The surface covered by this binder is a long, mostly helical face of the mercuric resistance operon regulatory protein (MerR) from Pseudomonadota, a mercury-responsive transcription regulator. The face combines a greasy strip with many charged side chains, so a binder has to bury oily residues and answer charge in the same footprint. The structures, and every statement about better or worse binding, came from a prediction model; they are plausible estimates, and nothing here was measured at the bench.

The target sequence, which may be one domain of the protein, was: MANLHADNLGLPPTLTIGQLAKAAGVGVETIRYYQKRTLLPTGTLQDGAIRRYPASLVQRIAFIKRAQKLGFVLDEIVTLLQLDDGLERCTIRQLANERLHTIQQKIADLQHIEKALQALVEACHDEQQNPTCPIIATLGGEVDNCTSKAATD

The starting binder, a 64-residue minibinder, was: NSGGSGTRAGRRRRRRRMRDLFAFMKVFELSDFIERALANGETNSEEFRQALQELKYYVDYLNQ

Structure prediction before any mutation:
């Protein structure tokens, strides 16, 4: 179950590594990997023979896992999780703007492709239609091709 | 929350930090969705437009 709403509200203050893994939706090996890479602390043995972990680490693991899937480097993740209020916000702002910029570049690239295809359609239309021009074949009064071409890009 | 204890600035700062972290996570969740939609060519859906609007909202929030 990836739904943590009840677990977040009712989680005990400390968890075993298995409970932590289950609550965070990862395997125990992932938690040990994060500990090895200094993303997570080692659990506390001071309370007994079994290592216990603060329940707050559930959100931390979820954040790390998501950030890794999105391609963030370990140093960025560690920095975000350990920053003071001011430095954290500056770092988060910079990373968010970089992601938005990447998205905007991808959209702009697709728009350039659309413009090139539109110009090709107009050239194909002017030069006596070539049977190998699939846009002309579908544009004989239908506009689904434009929607389909955008959908496949 | 604890009424009257601590400073209003301190409580507001902590609440803003939590909002910033959640906004940051939303930016990357939304951008991941948008990138998949771009790769699949599903750019004419209501979900895609809403994701773009939300992405801009959270980035603008973080820029304030």
């Amino acid at each position: 179950m990836a739904n943590l709403h009840a677990d977040n509200l009712g989680l005990p203050p400390t968890l075993t590594i298995g409970q932590l893994a289950k609550a965070a939706g990862v395997g125990v090996e992932t938690i040990r990997y994060y500990q090895k890479r200094t993303l997570l602390p080692t659990g506390t043995l001071q309370d007994g023979a079994i290592r216990r972990y603060p329940a707050s680490l559930v959100q931390r693991i979820a954040f790390i896992k998501r950030a890794q899937k999105l391609g963030f480097v370990l140093d960025e993740i560690v920095t975000l999780l350990q920053l003071d209020d001011g430095l954290e916000r500056c770092t988060i702002r910079q990373l968010a703007n970089e992601r938005l910029h990447t998205i905007q570049q991808k959209i702009a690239d697709l728009q350039h492709i659309e413009k090139a295809l539109q110009a090709l359609v107009e050239a194909c239309h002017d030069e006596q239609q070539n049977p190998t021009c699939p846009i002309i074949a579908t544009l004989g009064g239908e506009v689904d091709n434009c929607t389909s071409k955008a959908a496949t890009d | 929350n604890s009424g009257g204890s601590g400073t209003r600035a301190g409580r507001r700062r902590r609440r803003r930090r939590m909002r910033d972290l959640f906004a940051f996570m939303k930016v990357f969740e939304l951008s991941d969705f948008i990138e998949r939609a771009l790769a699949n060519g599903e750019t004419n859906s209501e979900e895609f437009r809403q994701a773009l609007q939300e992405l801009k909202y959270y980035v603008d929030y973080l820029n304030q």

In the starting model, the binder laid two helices on the target. The first did most of the work. Its F24, M25 and F28 reached the target's greasy patch around F63, L70, F72 and L95, while I34 and L38 continued along I103, I107 and L110. Around that strip, the binder's R13 and R17 paired with the target's acids D85 and E88, and its D20, E29 and E35 paired with the target's bases R89, R66, R99 and K106. The second helix added L52, L55, V59 and L62 against I107, L100, I103, A96 and I92. Each round below changed one residue of the best design so far and was compared with that design.

The first round tested M25L, in the middle of helix 1. For this variant, the predicted strength of binding grew by a large margin, and it became the best design so far. M25 had touched only the target's F63. L25 packed against F63, R66, A67, L70 and F72, and the binder's D32 also gained a salt bridge with R99. A likely reason is that leucine, more compact and less flexible than methionine, filled this greasy pocket more fully.

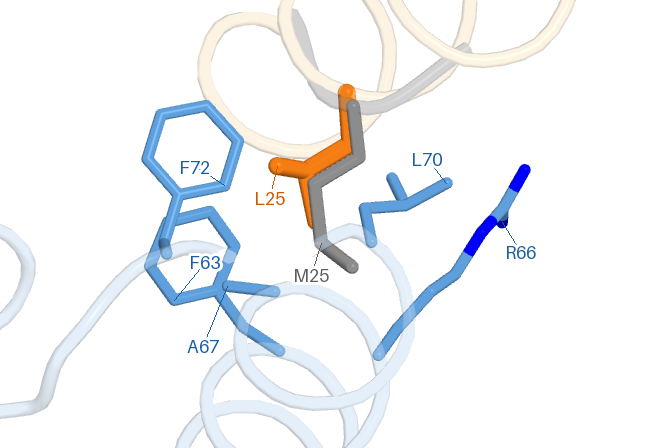
M25L on helix 1, with the old binder laid onto the new pose and the target's F63, R66, A67, L70 and F72 drawn. In every panel, a dashed line is a polar contact in that particular model; the text counts only contacts that most of the models share.

Next came L21I, one turn earlier on the same helix. Against the target, this variant was predicted to perform far worse than the best design so far, and it was dropped. L21 had packed on the target's F63 and E88. With isoleucine there, the model could not settle on a trustworthy placement of the binder, so no new contacts can be read. Isoleucine is just as oily as leucine but branches nearer the backbone, which suggests that side-chain shape mattered here.

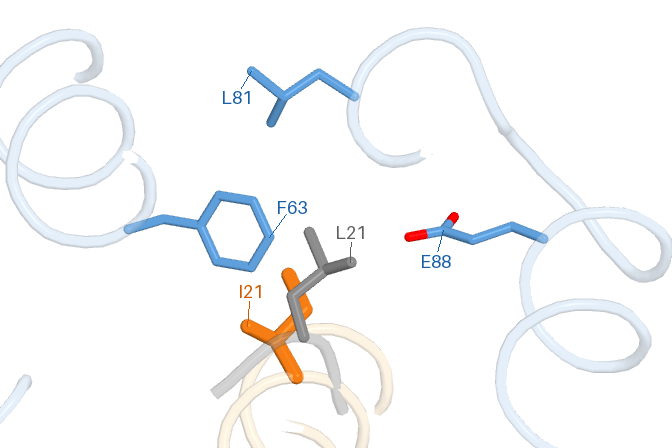
L21I on helix 1, beside the target's F63, L81 and E88.

L62W moved the work to the end of helix 2. The predicted change in binding was a decrease, so L62 stayed. L62 had packed on the target's I92 while its backbone hydrogen-bonded to R89 and R93. W62 packed on both I92 and R93 but kept only the backbone bond to R93. Elsewhere, the binder's L21 lost its packing on E88 and L25 lost F72, although F28 gained L70. The bulk of tryptophan probably cost more in the surrounding fit than its extra contact returned.

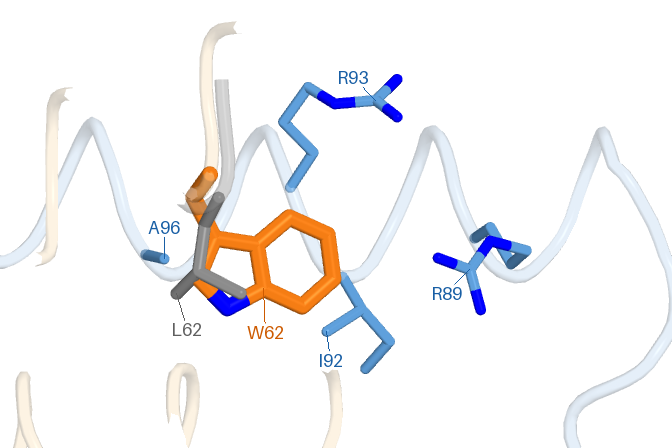
L62W on helix 2, beside the target's R89, I92, R93 and A96.

L62I tried a residue of leucine's own size at the same place. This variant was judged likely to bind the target less avidly than the best design so far, and it was not kept. I62 touched more of the target, packing on I92, R93 and A96, but its backbone held only R89 and no longer R93, and the binder's V59 lost A96. As the tryptophan had also kept just one of the two backbone bonds, it seems that added packing did not make up for a disturbed fit at this position.

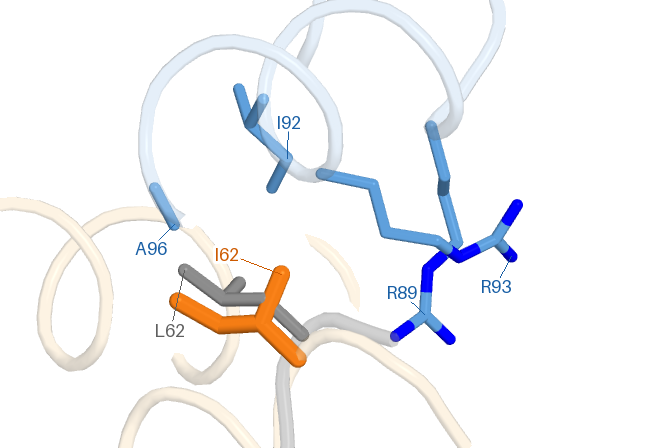
L62I on helix 2, beside the target's R89, I92, R93 and A96.

R16K exchanged one positive residue for another near the start of helix 1. With this mutation, the binder was predicted to grip the target about the same, and the best design so far was left unchanged. R16 had sat close to the target's R89, two like charges with nothing to gain from each other. K16 only grazed R89. The swap kept the charge and removed no favorable contact, which fits the flat result.

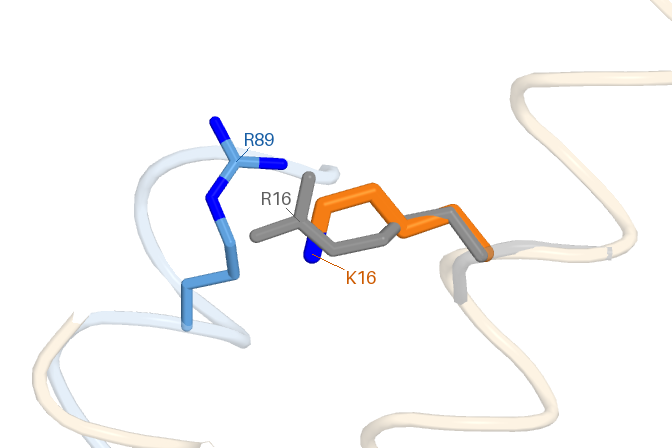
R16K on helix 1, beside the target's R89.

F22Y added a hydroxyl group to a ring on helix 1. The predicted verdict was reduced binding, and F22 was retained. F22 had packed on the target's A62, F63 and R66. Y22 gave up that packing for a side-chain hydrogen bond to the backbone of Q59. Nearby, L25 lost F72 and S31 exchanged its hydrogen bond with R99 for packing on it. One new polar contact probably did not repay the loss of greasy burial.

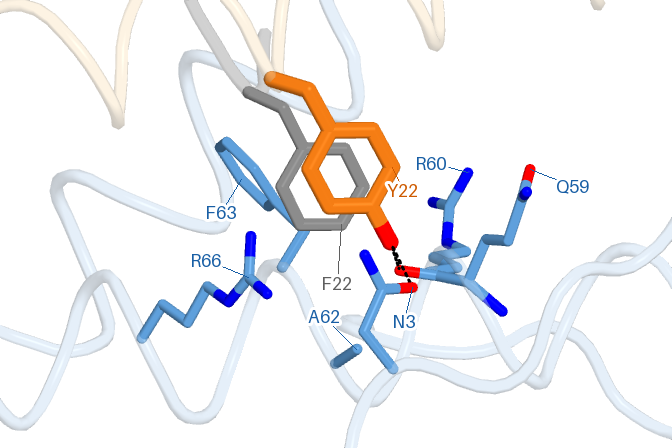
F22Y on helix 1, beside the target's N3, Q59, R60, A62, F63 and R66.

L21N returned to the leucine that faces F63 and E88. For this variant, the predicted strength of binding shrank by a large margin, and the mutation was rejected. As with isoleucine, the model gave no placement firm enough to read contacts from. Asparagine is polar and shorter than leucine, so it is poorly suited to lying against the ring of F63, though the missing pose leaves that as an inference.

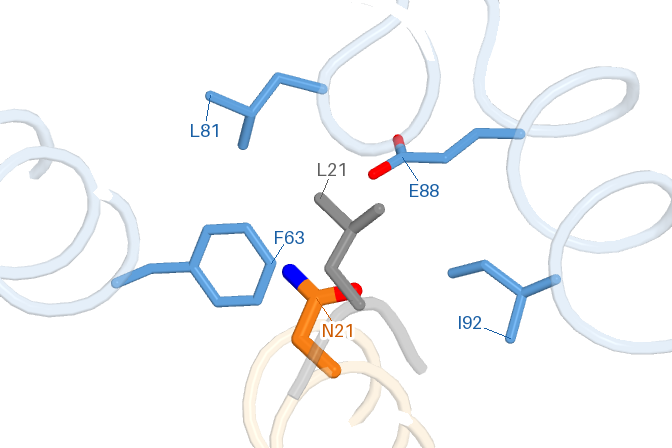
L21N on helix 1, beside the target's F63, L81, E88 and I92.

L21A kept the position nonpolar but cut the side chain back to a single carbon. Against the target, it was predicted to perform far worse than the best design so far, and L21 remained. Once more the binder had no reliable modelled placement, so the contacts cannot explain the drop directly. Alanine's small size offers a simple reading: it could not fill the space that leucine had occupied.

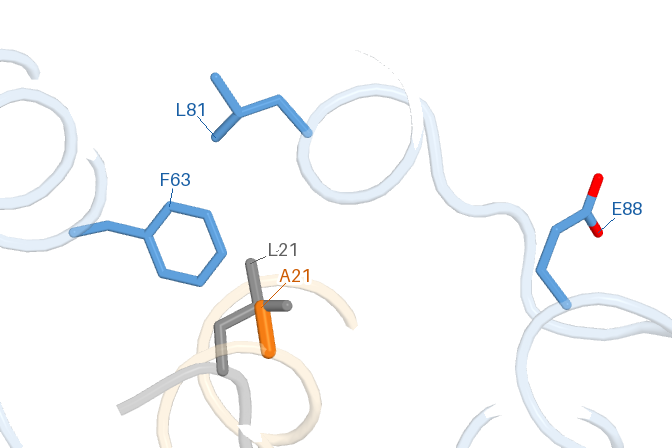
L21A on helix 1, beside the target's F63, L81 and E88.

N44Q lengthened a polar side chain in the loop between the helices. No change in binding was predicted, and N44 was kept. Neither N44 nor Q44 held a steady contact with the target. A conservative swap at a spot that does not touch the partner would be expected to matter little.

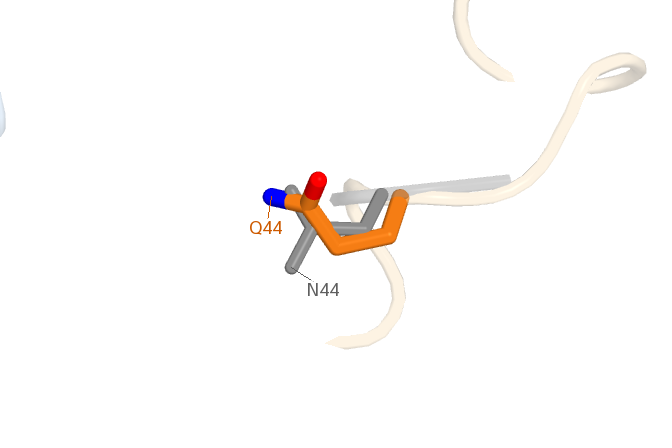
N44Q in the loop between the helices, where no target residue lies close enough to be drawn.

F28W enlarged an aromatic residue in the middle of helix 1. This variant was judged likely to bind the target more avidly than the best design so far, and it took over that role. F28 had packed on the target's F72 and R99. W28 kept both and added L95. There was a price nearby, as the binder's S31 swapped its hydrogen bond with R99 for packing and V59 lost A96. The larger ring system probably covered more of the greasy surface while still lying against the arginine.

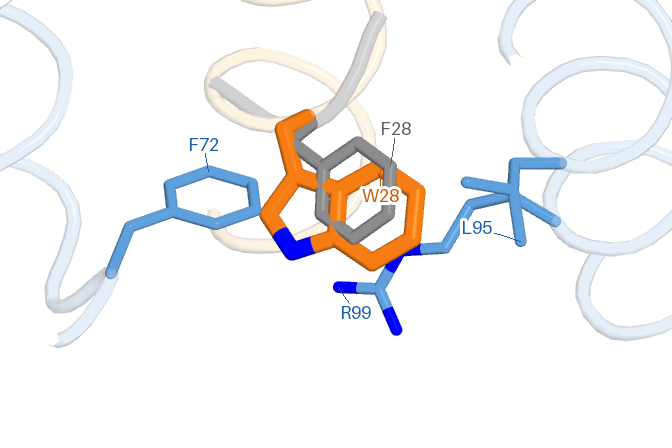
F28W on helix 1, beside the target's F72, L95 and R99.

E35D shortened an acid near the far end of helix 1. With this mutation, the binder was predicted to grip the target about the same, and E35 was kept. E35 had formed salt bridges with the target's R99 and K106 and packed on I103. D35 kept only the bridge with K106. In partial exchange, the binder's S31 regained a hydrogen bond to R99, L38 packed on K106 and V59 packed on A96. Keeping a negative charge beside K106 may have been enough to hold the prediction level.

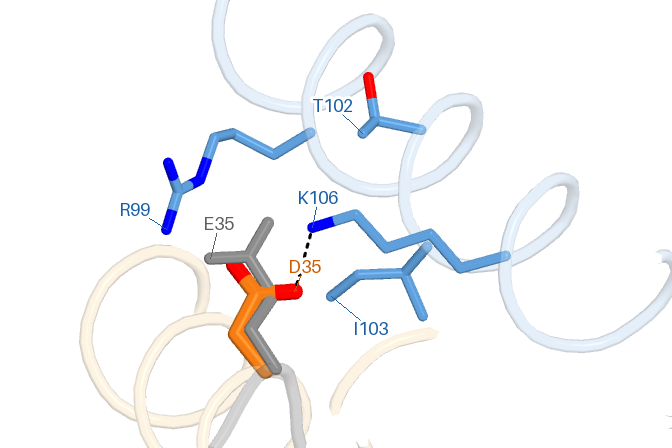
E35D on helix 1, beside the target's R99, T102, I103 and K106.

L55P placed a proline within helix 2. The predicted verdict was reduced binding, and L55 stayed. L55 had packed on the target's L100 and I103, whereas P55 made only slight contact with L100. The binder's L38 also lost I107, although V27, K56 and V59 each gained a contact. Proline fits poorly inside a helix and is smaller than leucine, so both the support and the greasy contact may have suffered.

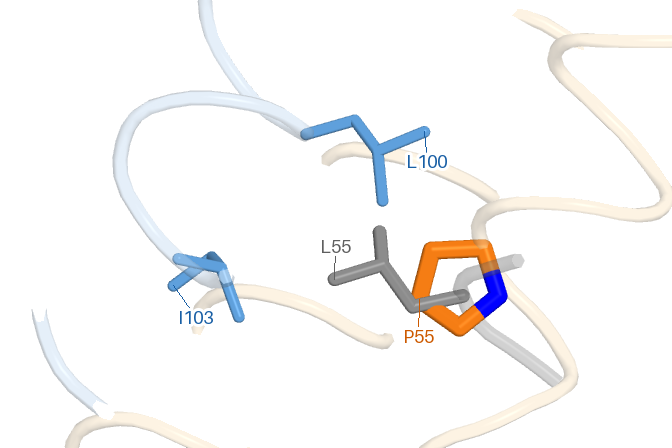
L55P on helix 2, beside the target's L100 and I103.

F48L changed a residue near the start of helix 2. For this variant, the predicted strength of binding grew, and it became the new best design so far. Neither F48 nor L48 touched the target steadily. The differences appeared at a distance: the binder's V27 packed on R99, and V59 packed on A96 and N97. These contacts do not show how residue 48 produced the gain; an effect through the binder's own packing is possible but was not demonstrated.

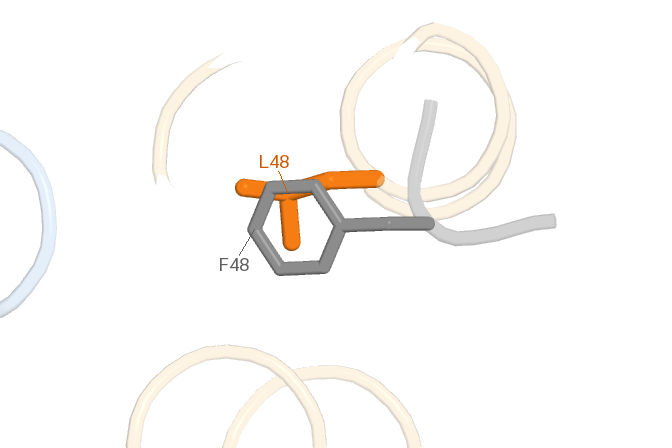
F48L on helix 2, where no target residue lies close enough to be drawn.

D20L replaced an acid on helix 1 with a greasy residue. Against the target, this variant was predicted to perform worse than the best design so far, and D20 was kept. D20 had formed a salt bridge with the target's R89, while L20 hardly met it. The binder's R17 also lost its salt bridge with D85, and F24 gained packing on L80. Leucine cannot answer the charge of R89, which is the likeliest cost.

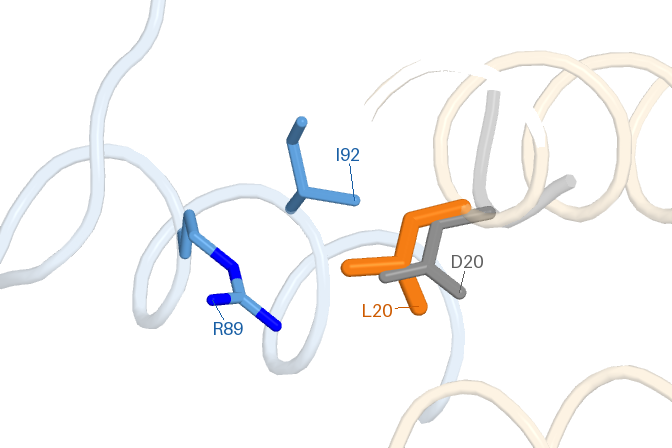
D20L on helix 1, beside the target's R89 and I92.

E35M took the charge away from the position where aspartate had been tested. The predicted change in binding was a large decrease, and E35 remained. M35 packed on the target's I103 and K106, but both salt bridges, with R99 and K106, were gone. The binder's S31 gained a hydrogen bond to R99, while W28 lost L95. Set beside the aspartate result, this suggests that the negative charge counted for more here than greasy contact.

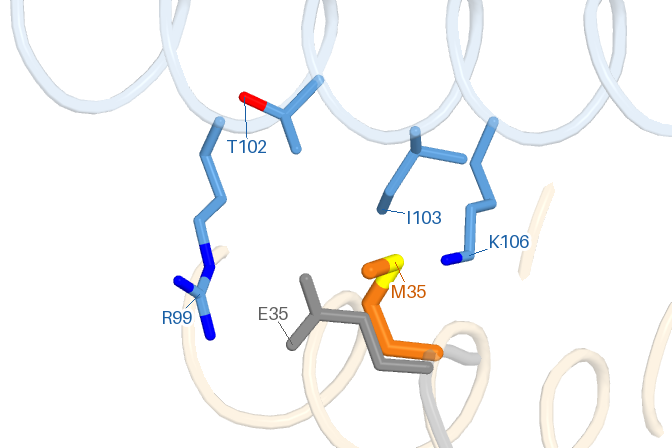
E35M on helix 1, beside the target's R99, T102, I103 and K106.

E35H put a ring at the same site. This variant was judged likely to bind the target far less avidly than the best design so far, and it was discarded. H35 still packed on I103, but it replaced neither salt bridge. S31 again gained its hydrogen bond to R99 and L38 packed on K106, while V27 lost R99 and W28 lost L95. Histidine is neutral or positive, so it could not stand in for an acid facing two basic residues.

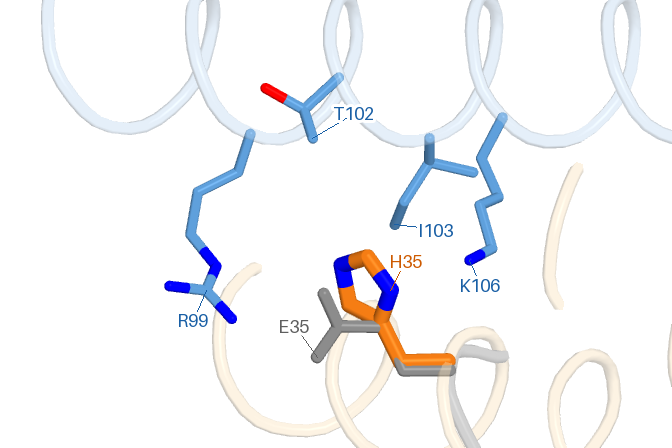
E35H on helix 1, beside the target's R99, T102, I103 and K106.

S31Q lengthened a small polar residue on helix 1. With this mutation, the binder was predicted to grip the target much worse, and S31 was kept. Q31 looked good in isolation: it still packed on the target's R99 and I103 and added a hydrogen bond to R99. Yet the binder's D32 and E35 both lost their salt bridges with that same arginine, and V27 lost its packing there. The longer side chain may have crowded R99, trading two charged pairings for a single hydrogen bond.

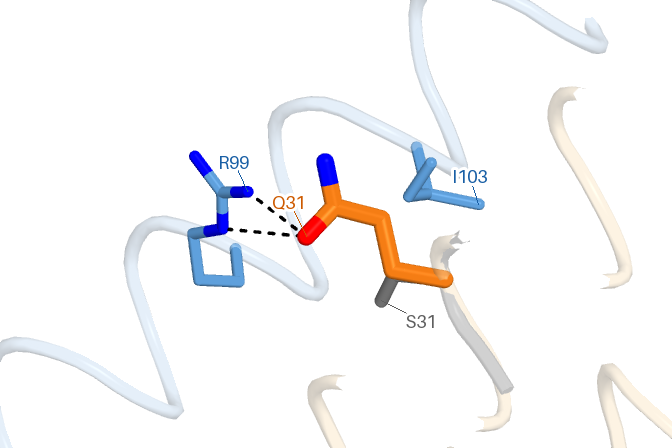
S31Q on helix 1, beside the target's R99 and I103.

F22Q replaced the phenylalanine that had earlier been tested as tyrosine. The predicted verdict was reduced binding, and F22 stayed. The packing of F22 on A62, F63 and R66 gave way to faint contact between Q22 and the target's Q59 and R66. The binder's R17 shifted as well, losing its salt bridge with D85 while reaching the backbone of L80 and packing on L81. A polar side chain was probably a poor replacement for an oily ring here.

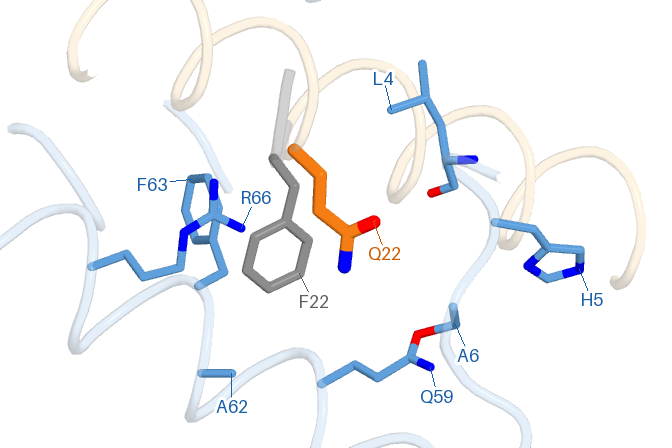
F22Q on helix 1, beside the target's L4, H5, A6, Q59, A62, F63 and R66.

L21A was tried again, now in a background that carried F28W and F48L. A large decrease in binding was predicted, and L21 was retained. This time the model did place the binder, so the contacts could be read. A21 still touched F63 but lost E88. The binder's R17 lost its salt bridge with D85, its packing on E88 and its hydrogen bond to the backbone of L81, gaining only packing on L83; F24 gained L80. The smaller side chain probably left this end of the helix less well anchored.

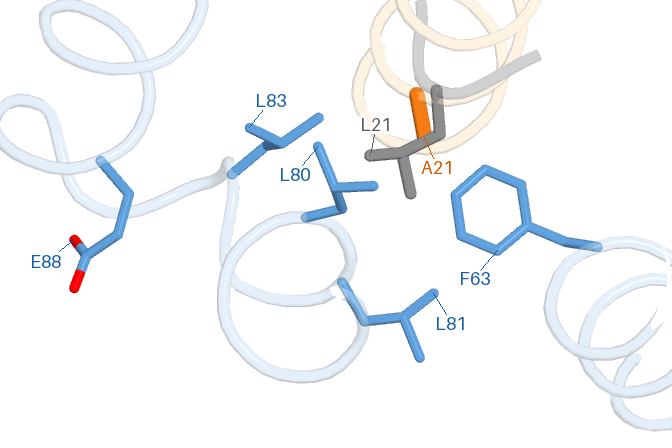
L21A on helix 1 in the later background, beside the target's F63, L80, L81, L83 and E88.

The best design overall carried M25L, F28W and F48L, and it was predicted to bind far better than the starting binder: NSGGSGTRAGRRRRRRRMRDLFAFLKVWELSDFIERALANGETNSEELRQALQELKYYVDYLNQ

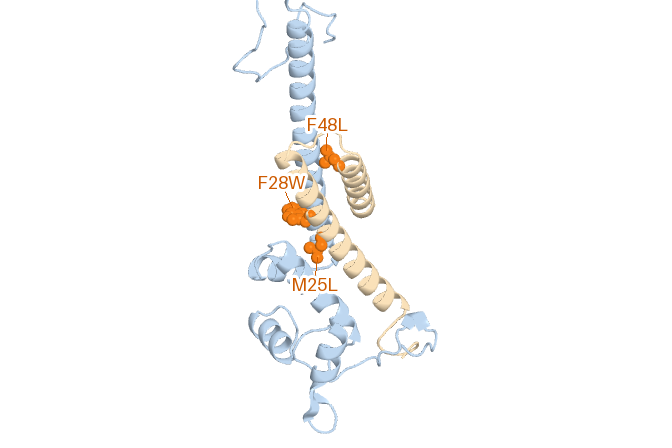
The whole final complex, with the target in pale blue, the binder in pale orange and the side chains that differ from the start as orange spheres.

In its confident model, helix 1 carried most of the interface and helix 2 braced it. For the next binder against this surface, the predictions favor greasy side chains of well-matched shape along the middle of helix 1. Leucine at 21 was preferred to isoleucine, asparagine and alanine, and leucine at 25 to methionine. Position 22 favored a plain phenylalanine, since both tyrosine and glutamine were predicted to weaken binding. Position 28 favored tryptophan, which can cover F72 and L95 and lie against R99.

The predictions also favor acids opposite the target's bases. Residue 35 should stay negative to face K106 and, where it can reach, R99; glutamate and aspartate were predicted to be equivalent, while methionine and histidine were much worse. Aspartate at 20 suited R89 better than leucine did. Position 31 favored the small serine over glutamine, perhaps because it leaves R99 free for D32 and E35. The binder's R17 paired with D85 and E88 in the final model, but it was never mutated, so its importance is only inferred.

On helix 2, leucine was favored at 55 over proline, and at 62 over both tryptophan and isoleucine. Leucine at 48 was also favored over phenylalanine, for reasons the contacts leave open. What to avoid, on these predictions, is polarity or lost bulk against F63, loss of negative charge beside R99 and K106, and a new contact bought by breaking established ones. Mild swaps at R16 and N44 made no predicted difference, so those positions look more tolerant, at least of similar residues.